Shaping a nanobody to a helix and a strand edge of CbiX

A protein surface made of short hydrophobic side chains, exposed backbone and scattered charges poses an awkward chemical problem. A binder has to cover the greasy parts closely while replacing the hydrogen bonds that the polar parts would otherwise make with water. The site here was of that kind, on the cobalamin biosynthesis protein CbiX from Gammaproteobacteria, and the binder was a 113-residue nanobody. All structures and binding effects described below were predicted by computation, and none was measured.

Target sequence: MKSLLLIAHGSRRELSNQEVRQLTDQLRIQAGTEFKQVSCAFLELAEPSIEAEIDHCVQQGCSELFILPYFLSAGRHVSEDIPQAIARKQADYPDLRVVVLPYLGASPQLVQVLLHQLNDS

Starting nanobody: QVQLQESGGGLVQAGGSLRLSCAASGNTFGIIYMGWYRQAPGKEREFVAAILSNGYINYADSVKGRFTISRDNAKNTVYLQMNSLKPEDTAVYYCASQFNRYWGQGTQVTVSS

Backbone model:
């Protein structure tokens, strides 16, 4: 079973966390049927934590986890914190395969997304 | 497509040492995670150690202080120095990469009393 996990920093401003949850709902609606779970997790300041959500995905039968870092630039969180959290959970789940997708800011489509802001719908 | 090849296994007496190597080949650009697991007869595969490209290291409690993981990024090779070996370390040792997406075929380590 494949799962998709959107990872964000988390914020003391709950409205910011709700934006992430709403984006996750839109991902769930538009994701292919091969993803039986689509959820989000936070590095800090909001629940669920990354490790707790990985545990939850495995409990629901996940064998292949796709991680999408919701970050615009490669900082400590993308280069260190996320990989370290994954490595800790892989110690608990040797059979879990994890695919870390490029963070949002590294997407080759990002320039097109920005330029589409010039269009009226 | 990453291929992993373990080497360095063998027979050793308790208290002895072995050094395992795992070489990655194929599409090795940007390998972040390399790890070691082991499986003894009749047991589930268990975590031993892992190393990230930034130097972060994690060890299973049963091997802390006895085993040392290291990597040579230029050679895409990870090493496991195993000291103070015990009979309970006897297992097939597997290398994993890309967060357990790719696995080697394993190398046997046998520790006699």
């Amino acid at each position: 079973m494949k799962s998709l996990l959107l990872i964000a920093h988390g914020s003391r401003r709950e409205l910011s966390n709700q934006e992430v949850r709403q984006l996750t709902d839109q991902l769930r609606i538009q994701a292919g049927t091969e993803f039986k779970q689509v959820s989000c997790a936070f590095l800090e300041l909001a629940e669920p934590s990354i490790e707790a959500e990985i545990d939850h995905c495995v409990q629901q039968g996940c064998s292949e986890l796709f991680i999408l870092p919701y970050f615009l630039s490669a900082g400590r969180h993308v280069s260190e914190d996320i990989p370290q959290a994954i490595a800790r959970k892989q110690a608990d789940y040797p059979d879990l395969r994890v695919v870390v997708l490029p963070y949002l800011g590294a997407s080759p489509q990002l320039v097109q997304v920005l330029l589409h802001q010039l269009n009226d719908s | 497509q990453v291929q992993l090849q373990e080497s360095g296994g063998g027979l050793v007496q308790a208290g002895g040492s072995l050094r395992l190597s795992c070489a990655a080949s194929g599409n090795t650009f940007g390998i972040i995670y390399m790890g070691w697991y082991r499986q003894a007869p009749g047991k589930e595969r268990e975590f031993v150690a892992a190393i990230l490209s930034n130097g972060y290291i994690n060890y299973a409690d049963s091997v802390k202080g006895r085993f040392t993981i290291s990597r040579d990024n230029a050679k895409n090779t990870v090493y496991l120095q195993m000291n103070s070996l015990k009979p309970e370390d006897t297992a097939v040792y597997y290398c994993a990469s890309q967060f357990n997406r790719y696995w080697g075929q394993g190398t046997q380590v046998t520790v006699s009393s």

Numbering runs sequentially along each chain, without antibody conventions. In the starting model, the nanobody's Tyr33 (CDR1), Leu52 and Tyr56 (CDR2), and framework Phe47 lay against a target helix. Framework Tyr37 hydrogen-bonded to the backbone of target Gln90, and Phe99 (CDR3) reached between the helix and a neighboring strand. Each variant carried two nanobody mutations and was compared with the parent sequence, meaning the best design up to that point.

The first variant combined Asn54→Arg and Asn58→Gln in CDR2. Asn54 had only grazed target Glu80 and Gln84, and Asn58 had brushed Arg88 and Ala91. Computed binding went up, and this became the parent sequence. Arg54 packed against Glu80 and formed a salt bridge with it, while Gln58 stayed marginal. Nanobody Phe99 also traded its contacts with target Gln90 for packing on Ala87. The new charge pair was the likeliest benefit, although neither mutation was tested alone.

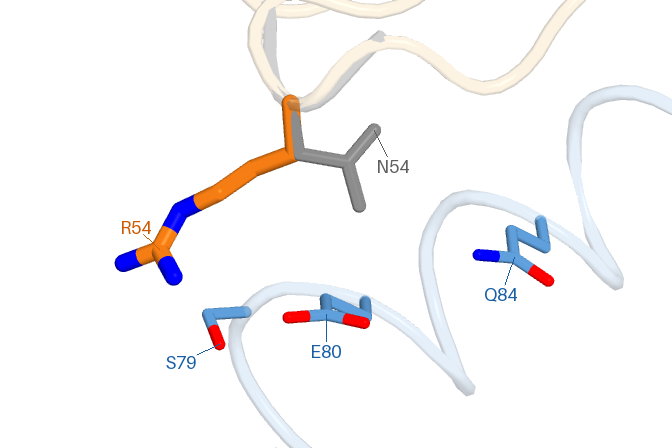
Asn54→Arg near target Ser79, Glu80 and Gln84, with the old side chain gray, the new one orange and target residues blue. Throughout, dashed lines are the polar contacts of just the one model drawn; some don't hold up in repeat predictions, and the text doesn't count them.

Next came Tyr33→Asn with Arg101→Trp. Tyr33 had rested on target Ala87, and in this parent Arg101 of CDR3 lay along the strand residues Val98 and Val99. The pair was computed to be strongly unfavorable. No reliable pose emerged, so the causes could only be guessed: asparagine offers little surface for covering an alanine, and a rigid indole may fit poorly beside the strand.

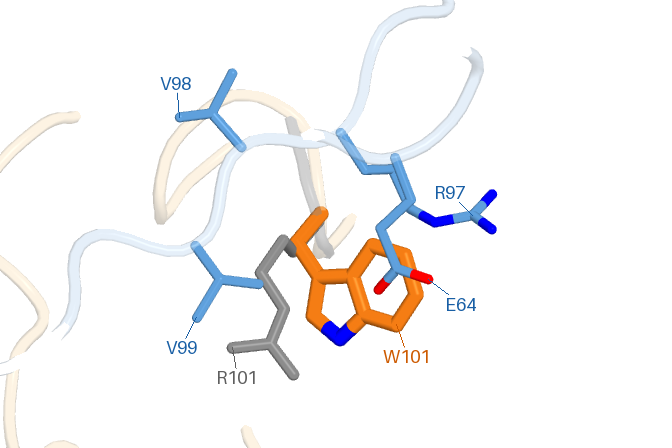
Arg101→Trp overlaid on the parent's pose, with target Glu64, Arg97, Val98 and Val99.

Arg54→Gly and Asn100→Glu altered the partner of target Glu80 and a CDR3 residue that packed on Gln90 and hydrogen-bonded to the backbone of Pro94. Computed binding fell sharply, and the nanobody could not be placed with confidence. Glycine cannot form the salt bridge. Glutamate, unlike asparagine, normally cannot donate a hydrogen bond to a backbone carbonyl, which may have mattered as well.

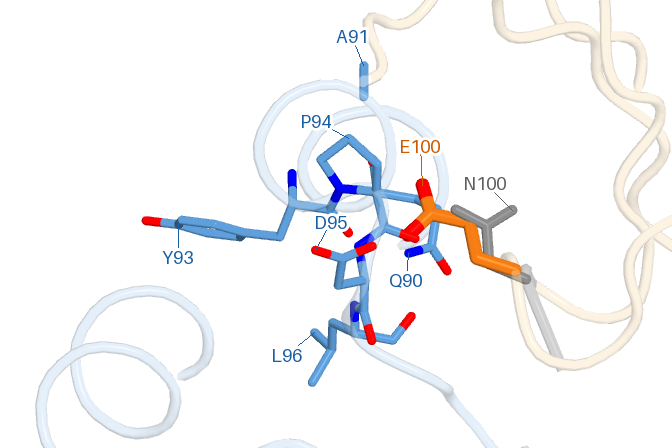
Asn100→Glu superimposed on the parent's pose, near target Gln90, Pro94 and Asp95.

Another variant paired the reversion Arg54→Asn with Tyr56→Phe, changing the side chains that met target Glu80 and Gln84, respectively. Computed binding went down. Asn54 made only glancing contacts, while Phe56 still packed on Gln84. The salt bridge had apparently been given up with nothing gained in return, though the missing tyrosine hydroxyl could also have contributed.

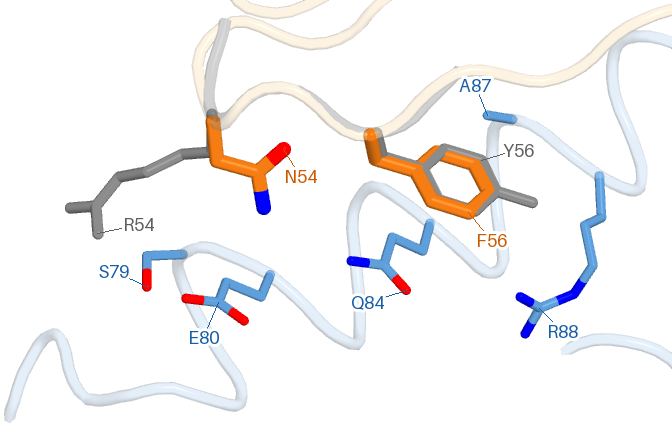
Arg54→Asn and Tyr56→Phe beside target Ser79, Glu80 and Gln84.

Tyr56→Ser and Gln58→Trp moved aromatic bulk along CDR2. Tyr56 had covered target Gln84, whereas Gln58 had merely skimmed Ala87, Arg88 and Ala91. This was computed to be very unfavorable, with no trustworthy model of the complex. Serine was probably too small to cover Gln84, and a ring two positions along did not make up for it.

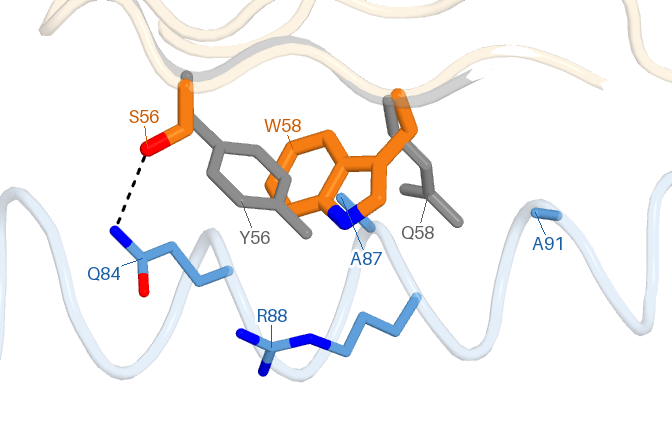
Gln58→Trp and Tyr56→Ser with target Gln84, Ala87, Arg88 and Ala91.

Ile32→Met was tried with Phe99→Asn. Ile32 in CDR1 had touched target Pro83. Phe99 had packed against Pro83, Ile86, Ala87, Val98 and Val100, and its backbone had hydrogen-bonded to that of Val98. Computed binding dropped steeply, and no clear pose remained. A small amide is a poor match for such a hydrophobic cluster, making Asn99 the stronger suspect.

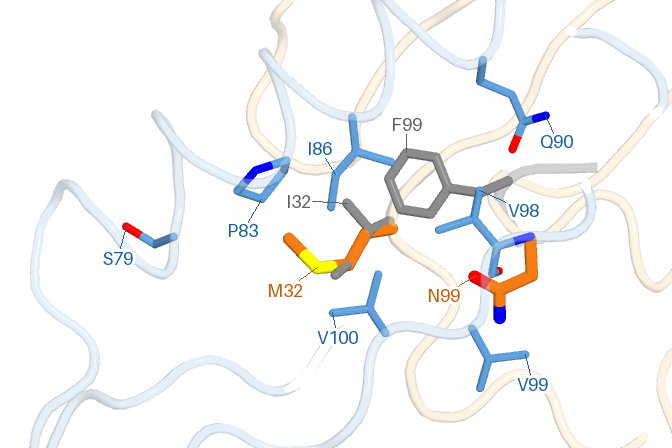
Phe99→Asn and Ile32→Met among target Pro83, Ile86, Val98 and Val100.

Tyr33→Pro and Asn100→Arg replaced the ring over target Ala87 and the amide bonded to the Pro94 backbone. The result was computed to be highly unfavorable, and the binding mode was unresolved. Proline may have distorted the nanobody's backbone besides removing the ring. Arginine can donate hydrogen bonds, but was perhaps too long to reproduce the asparagine's geometry.

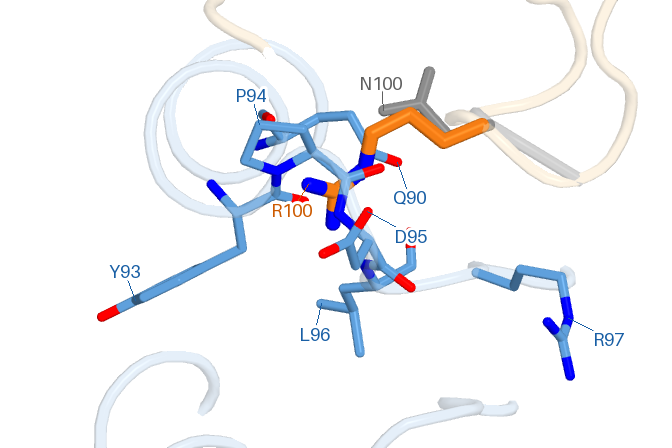
Asn100→Arg laid onto the parent's pose, near target Gln90, Pro94 and Arg97.

Phe99→Trp and Arg101→Gln both fell in CDR3, where Phe99 occupied the hydrophobic patch between helix and strand and Arg101 lay against target Val98 and Val99. The combination was computed to be favorable and became the parent sequence. Trp99 kept all the phenylalanine's partners and its backbone hydrogen bond, and Gln101 added a hydrogen bond to the backbone of target Val98. Elsewhere, nanobody Tyr33 picked up target Gln90, and Arg54 picked up Ser79. The larger ring plausibly filled the patch better, while glutamine suited the strand edge and removed a positive charge near target Arg97. Their separate shares remained unknown.

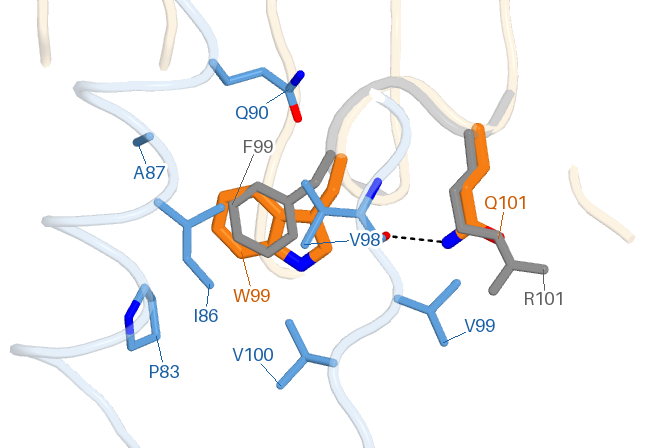
Phe99→Trp and Arg101→Gln against target Pro83, Ile86, Ala87, Val98 and Val100.

Leu52→Val and Arg54→Ala shortened two CDR2 side chains. Leu52 had packed on target Pro83 and Gln84, and Arg54 on Ser79 and Glu80. Computed binding went far down. Val52 only brushed Pro83 and Ala87, and Ala54 touched Glu80 without any charge pairing. Valine is hydrophobic too, but it seemed to lack leucine's reach, and the salt bridge was lost at the same time.

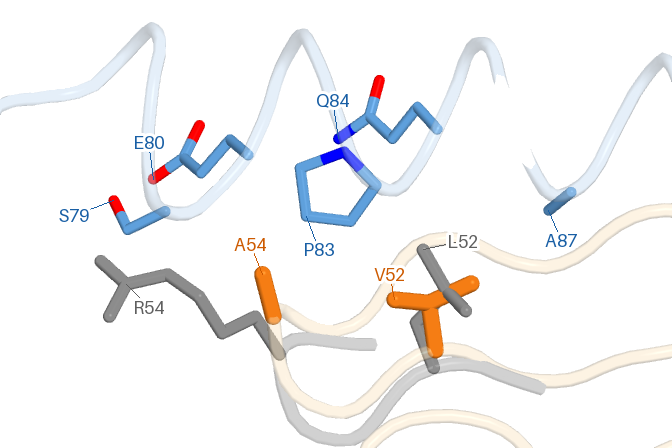
Leu52→Val and Arg54→Ala facing target Glu80, Pro83, Gln84 and Ala87.

In the variant with Arg54→Glu and Tyr56→Gly, the residues changed were again the partners of target Glu80 and Gln84. A large fall in computed binding followed, without a dependable pose. Glu54 would have brought a negative charge toward Glu80, while Gly56 would have left Gln84 uncovered, and either could have been responsible.

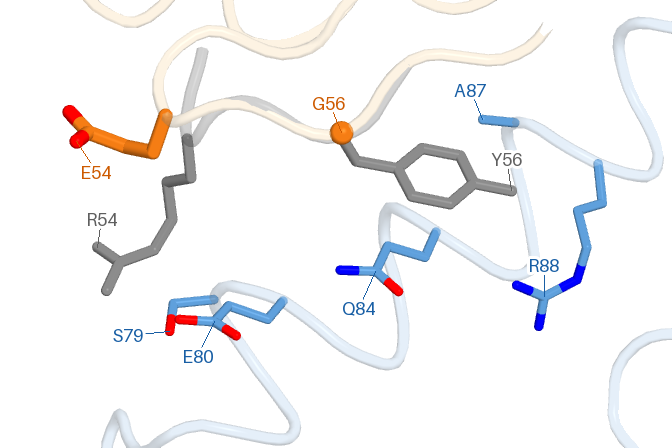
Arg54→Glu and Tyr56→Gly overlaid on the parent's pose, near target Glu80 and Gln84.

Leu52→Lys and Trp99→Thr affected two residues that shared target Pro83, with Trp99 also reaching Ile86, Ala87 and the strand. They were computed to be severely unfavorable, and the model settled on no convincing arrangement. Threonine could hardly have filled the space of an indole, and lysine would have put a charge near a nonpolar contact.

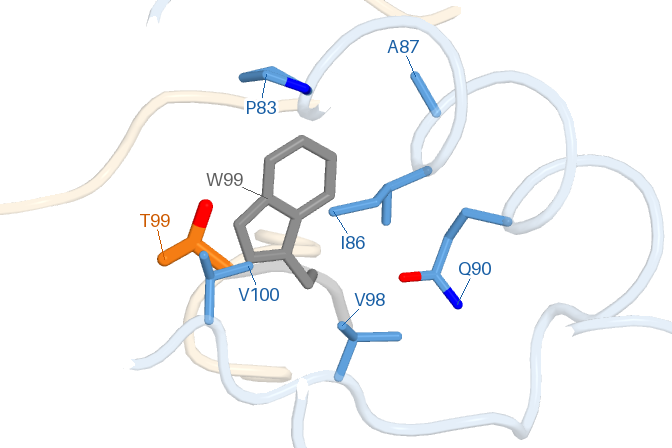
Trp99→Thr placed on the parent's pose, with target Pro83, Ile86, Val98 and Val100.

Asn100→Trp and Gln101→Asn changed the two amides that hydrogen-bonded to the target backbone, at Pro94 and Val98. Computed binding went down heavily, leaving the pose uncertain. Such bonds depend on distance and angle, so a bulky ring at 100 and an amide one carbon shorter at 101 may each have missed their partners.

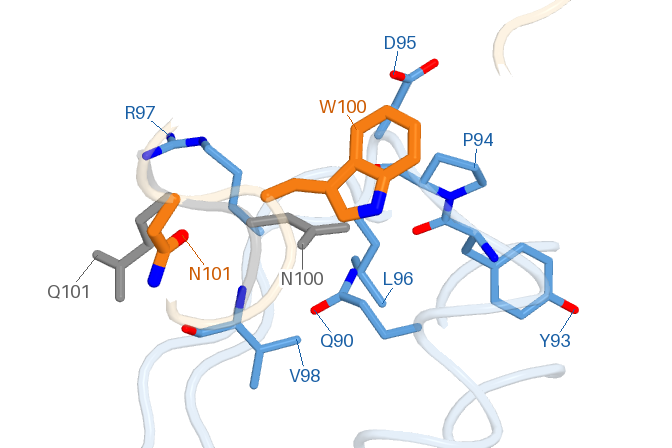
Asn100→Trp and Gln101→Asn superimposed on the parent's pose, along target Pro94, Arg97 and Val98.

Leu52→Phe came with Gln98→His. The leucine had sat on target Pro83 and Gln84, while the nanobody's Gln98, in CDR3, had made only faint contact with target Val98. This pair was computed to be strongly unfavorable and gave no credible pose. Phenylalanine may have been too large or too flat for the leucine's place, but an effect of His98 on the loop could not be excluded.

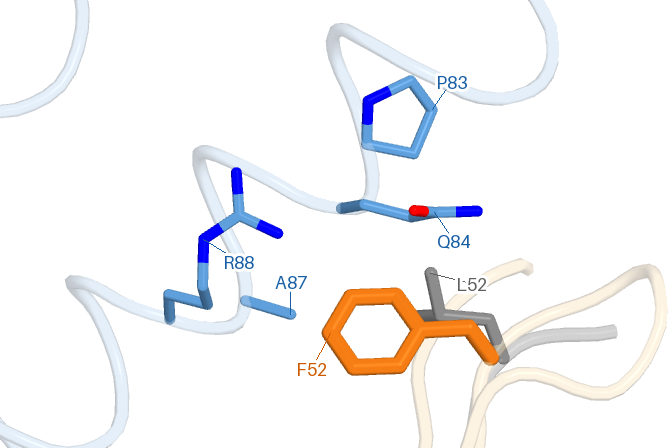
Leu52→Phe laid onto the parent's pose, beside target Pro83, Gln84 and Ala87.

Leu52→Ser was combined with the reversion Gln101→Arg, replacing the leucine on target Pro83 and Gln84 and the glutamine bonded to the Val98 backbone. Computed binding plunged, and no pose could be trusted. Arg101 had been compatible with a defined complex in earlier parents, which pointed toward the small, polar Ser52, although losing the glutamine's hydrogen bond may have added to the cost.

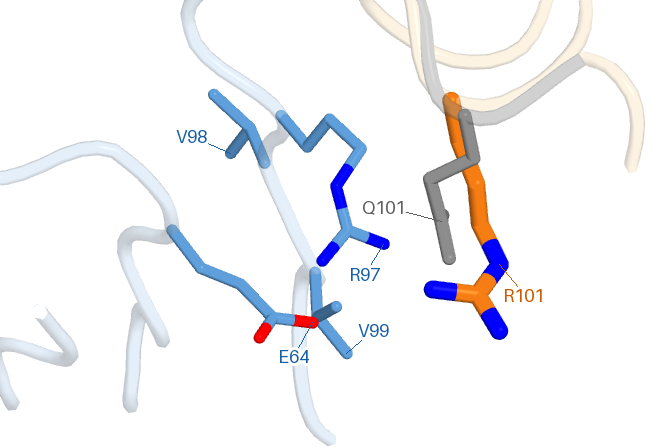
Gln101→Arg overlaid on the parent's pose, near target Glu64, Arg97, Val98 and Val99.

Arg54→His and Tyr56→Asp exchanged the salt bridge to target Glu80 and the ring on Gln84 for shorter polar groups. The exchange was computed to be very unfavorable. Yet His54 packed on Glu80, both new residues hydrogen-bonded to Gln84, and Asp56 also packed against it. Nanobody Arg45 gained a salt bridge to target Asp95 and Gln58 packed on Ala87, while Tyr37 lost its bond to the Gln90 backbone. The new polar contacts, which would compete with water, apparently did not repay what was lost.

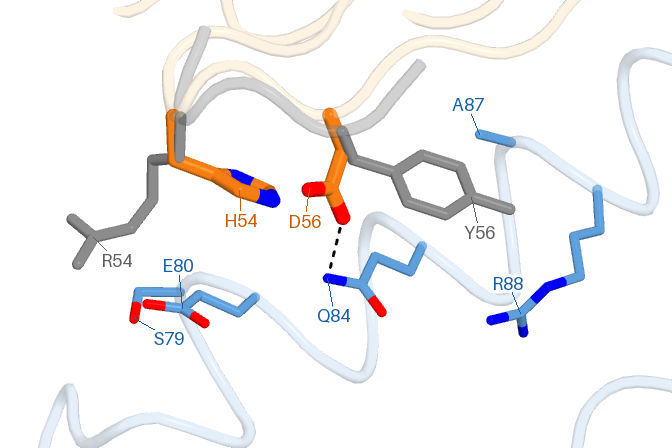
Arg54→His and Tyr56→Asp around target Glu80, Gln84 and Arg88.

Leu52→Gly and Gln98→Phe removed the side chain covering target Pro83 and Gln84 and enlarged one that had scarcely met target Val98. Computed binding again went down a long way, with no well-defined complex. Glycine probably left a gap over the helix, and the role of Phe98 could not be separated from that.

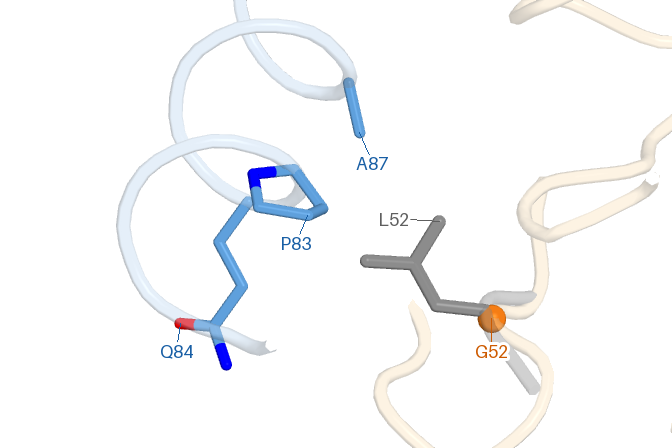
Leu52→Gly placed on the parent's pose, with target Pro83, Gln84 and Ala87.

Arg54→Ser and Tyr56→Trp replaced the arginine that packed on target Ser79 and paired with Glu80, and the tyrosine that packed on Gln84. Computed binding went up, and the variant became the parent sequence. Ser54 made no steady target contact, but Trp56 spread across Gln84, Ala87 and Arg88. Wider coverage of the helix probably outweighed the lost salt bridge, which was evidently dispensable in this combination.

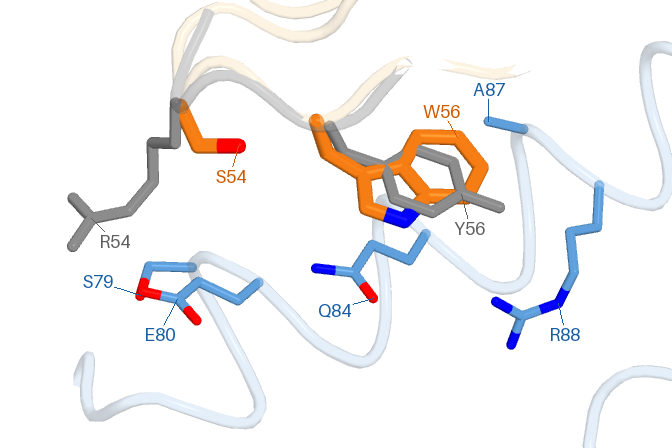
Tyr56→Trp and Arg54→Ser near target Glu80, Gln84, Ala87 and Arg88.

That variant was the best overall, with a confidently modelled interface and computed binding far above the start. It carried Asn54→Ser, Tyr56→Trp, Asn58→Gln, Phe99→Trp and Arg101→Gln, and its Gln58 now packed on target Arg88.

Final nanobody: QVQLQESGGGLVQAGGSLRLSCAASGNTFGIIYMGWYRQAPGKEREFVAAILSSGWIQYADSVKGRFTISRDNAKNTVYLQMNSLKPEDTAVYYCASQWNQYWGQGTQVTVSS

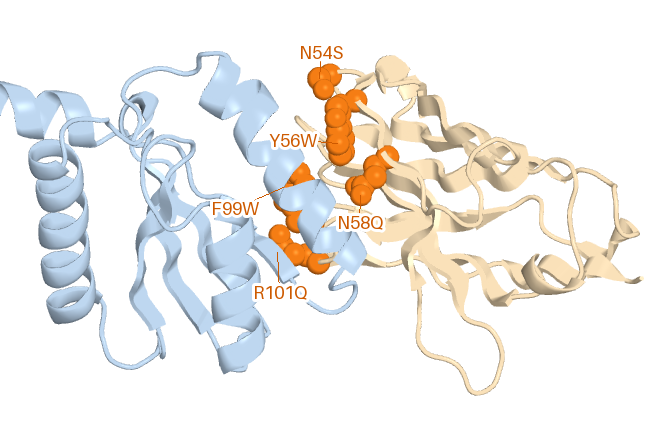
The final complex, with the target pale blue, the nanobody pale orange and the side chains that differ from the start as orange spheres.

Taken together, the predictions favored large aromatics at two nanobody positions: 99, between target Pro83, Ile86, Ala87, Val98 and Val100, and 56, across Gln84, Ala87 and Arg88. They favored keeping leucine at 52, since every variant with a smaller, larger or charged residue there fared much worse. They also favored Tyr33 over the helix and amides of suitable reach, Asn100 and Gln101, against the target backbone. Framework Tyr37 and Phe47 contributed contacts but were never varied.

Because mutations came in pairs, these preferences remained inferences. Position 54 looked conditional, with arginine toward Glu80 favored alongside Tyr56 and serine sufficient alongside Trp56. The predictions argued against small or polar replacements at 33, 52, 56 and 99, against charge or bulk at 100, and against trading close packing on the helix for extra polar contacts.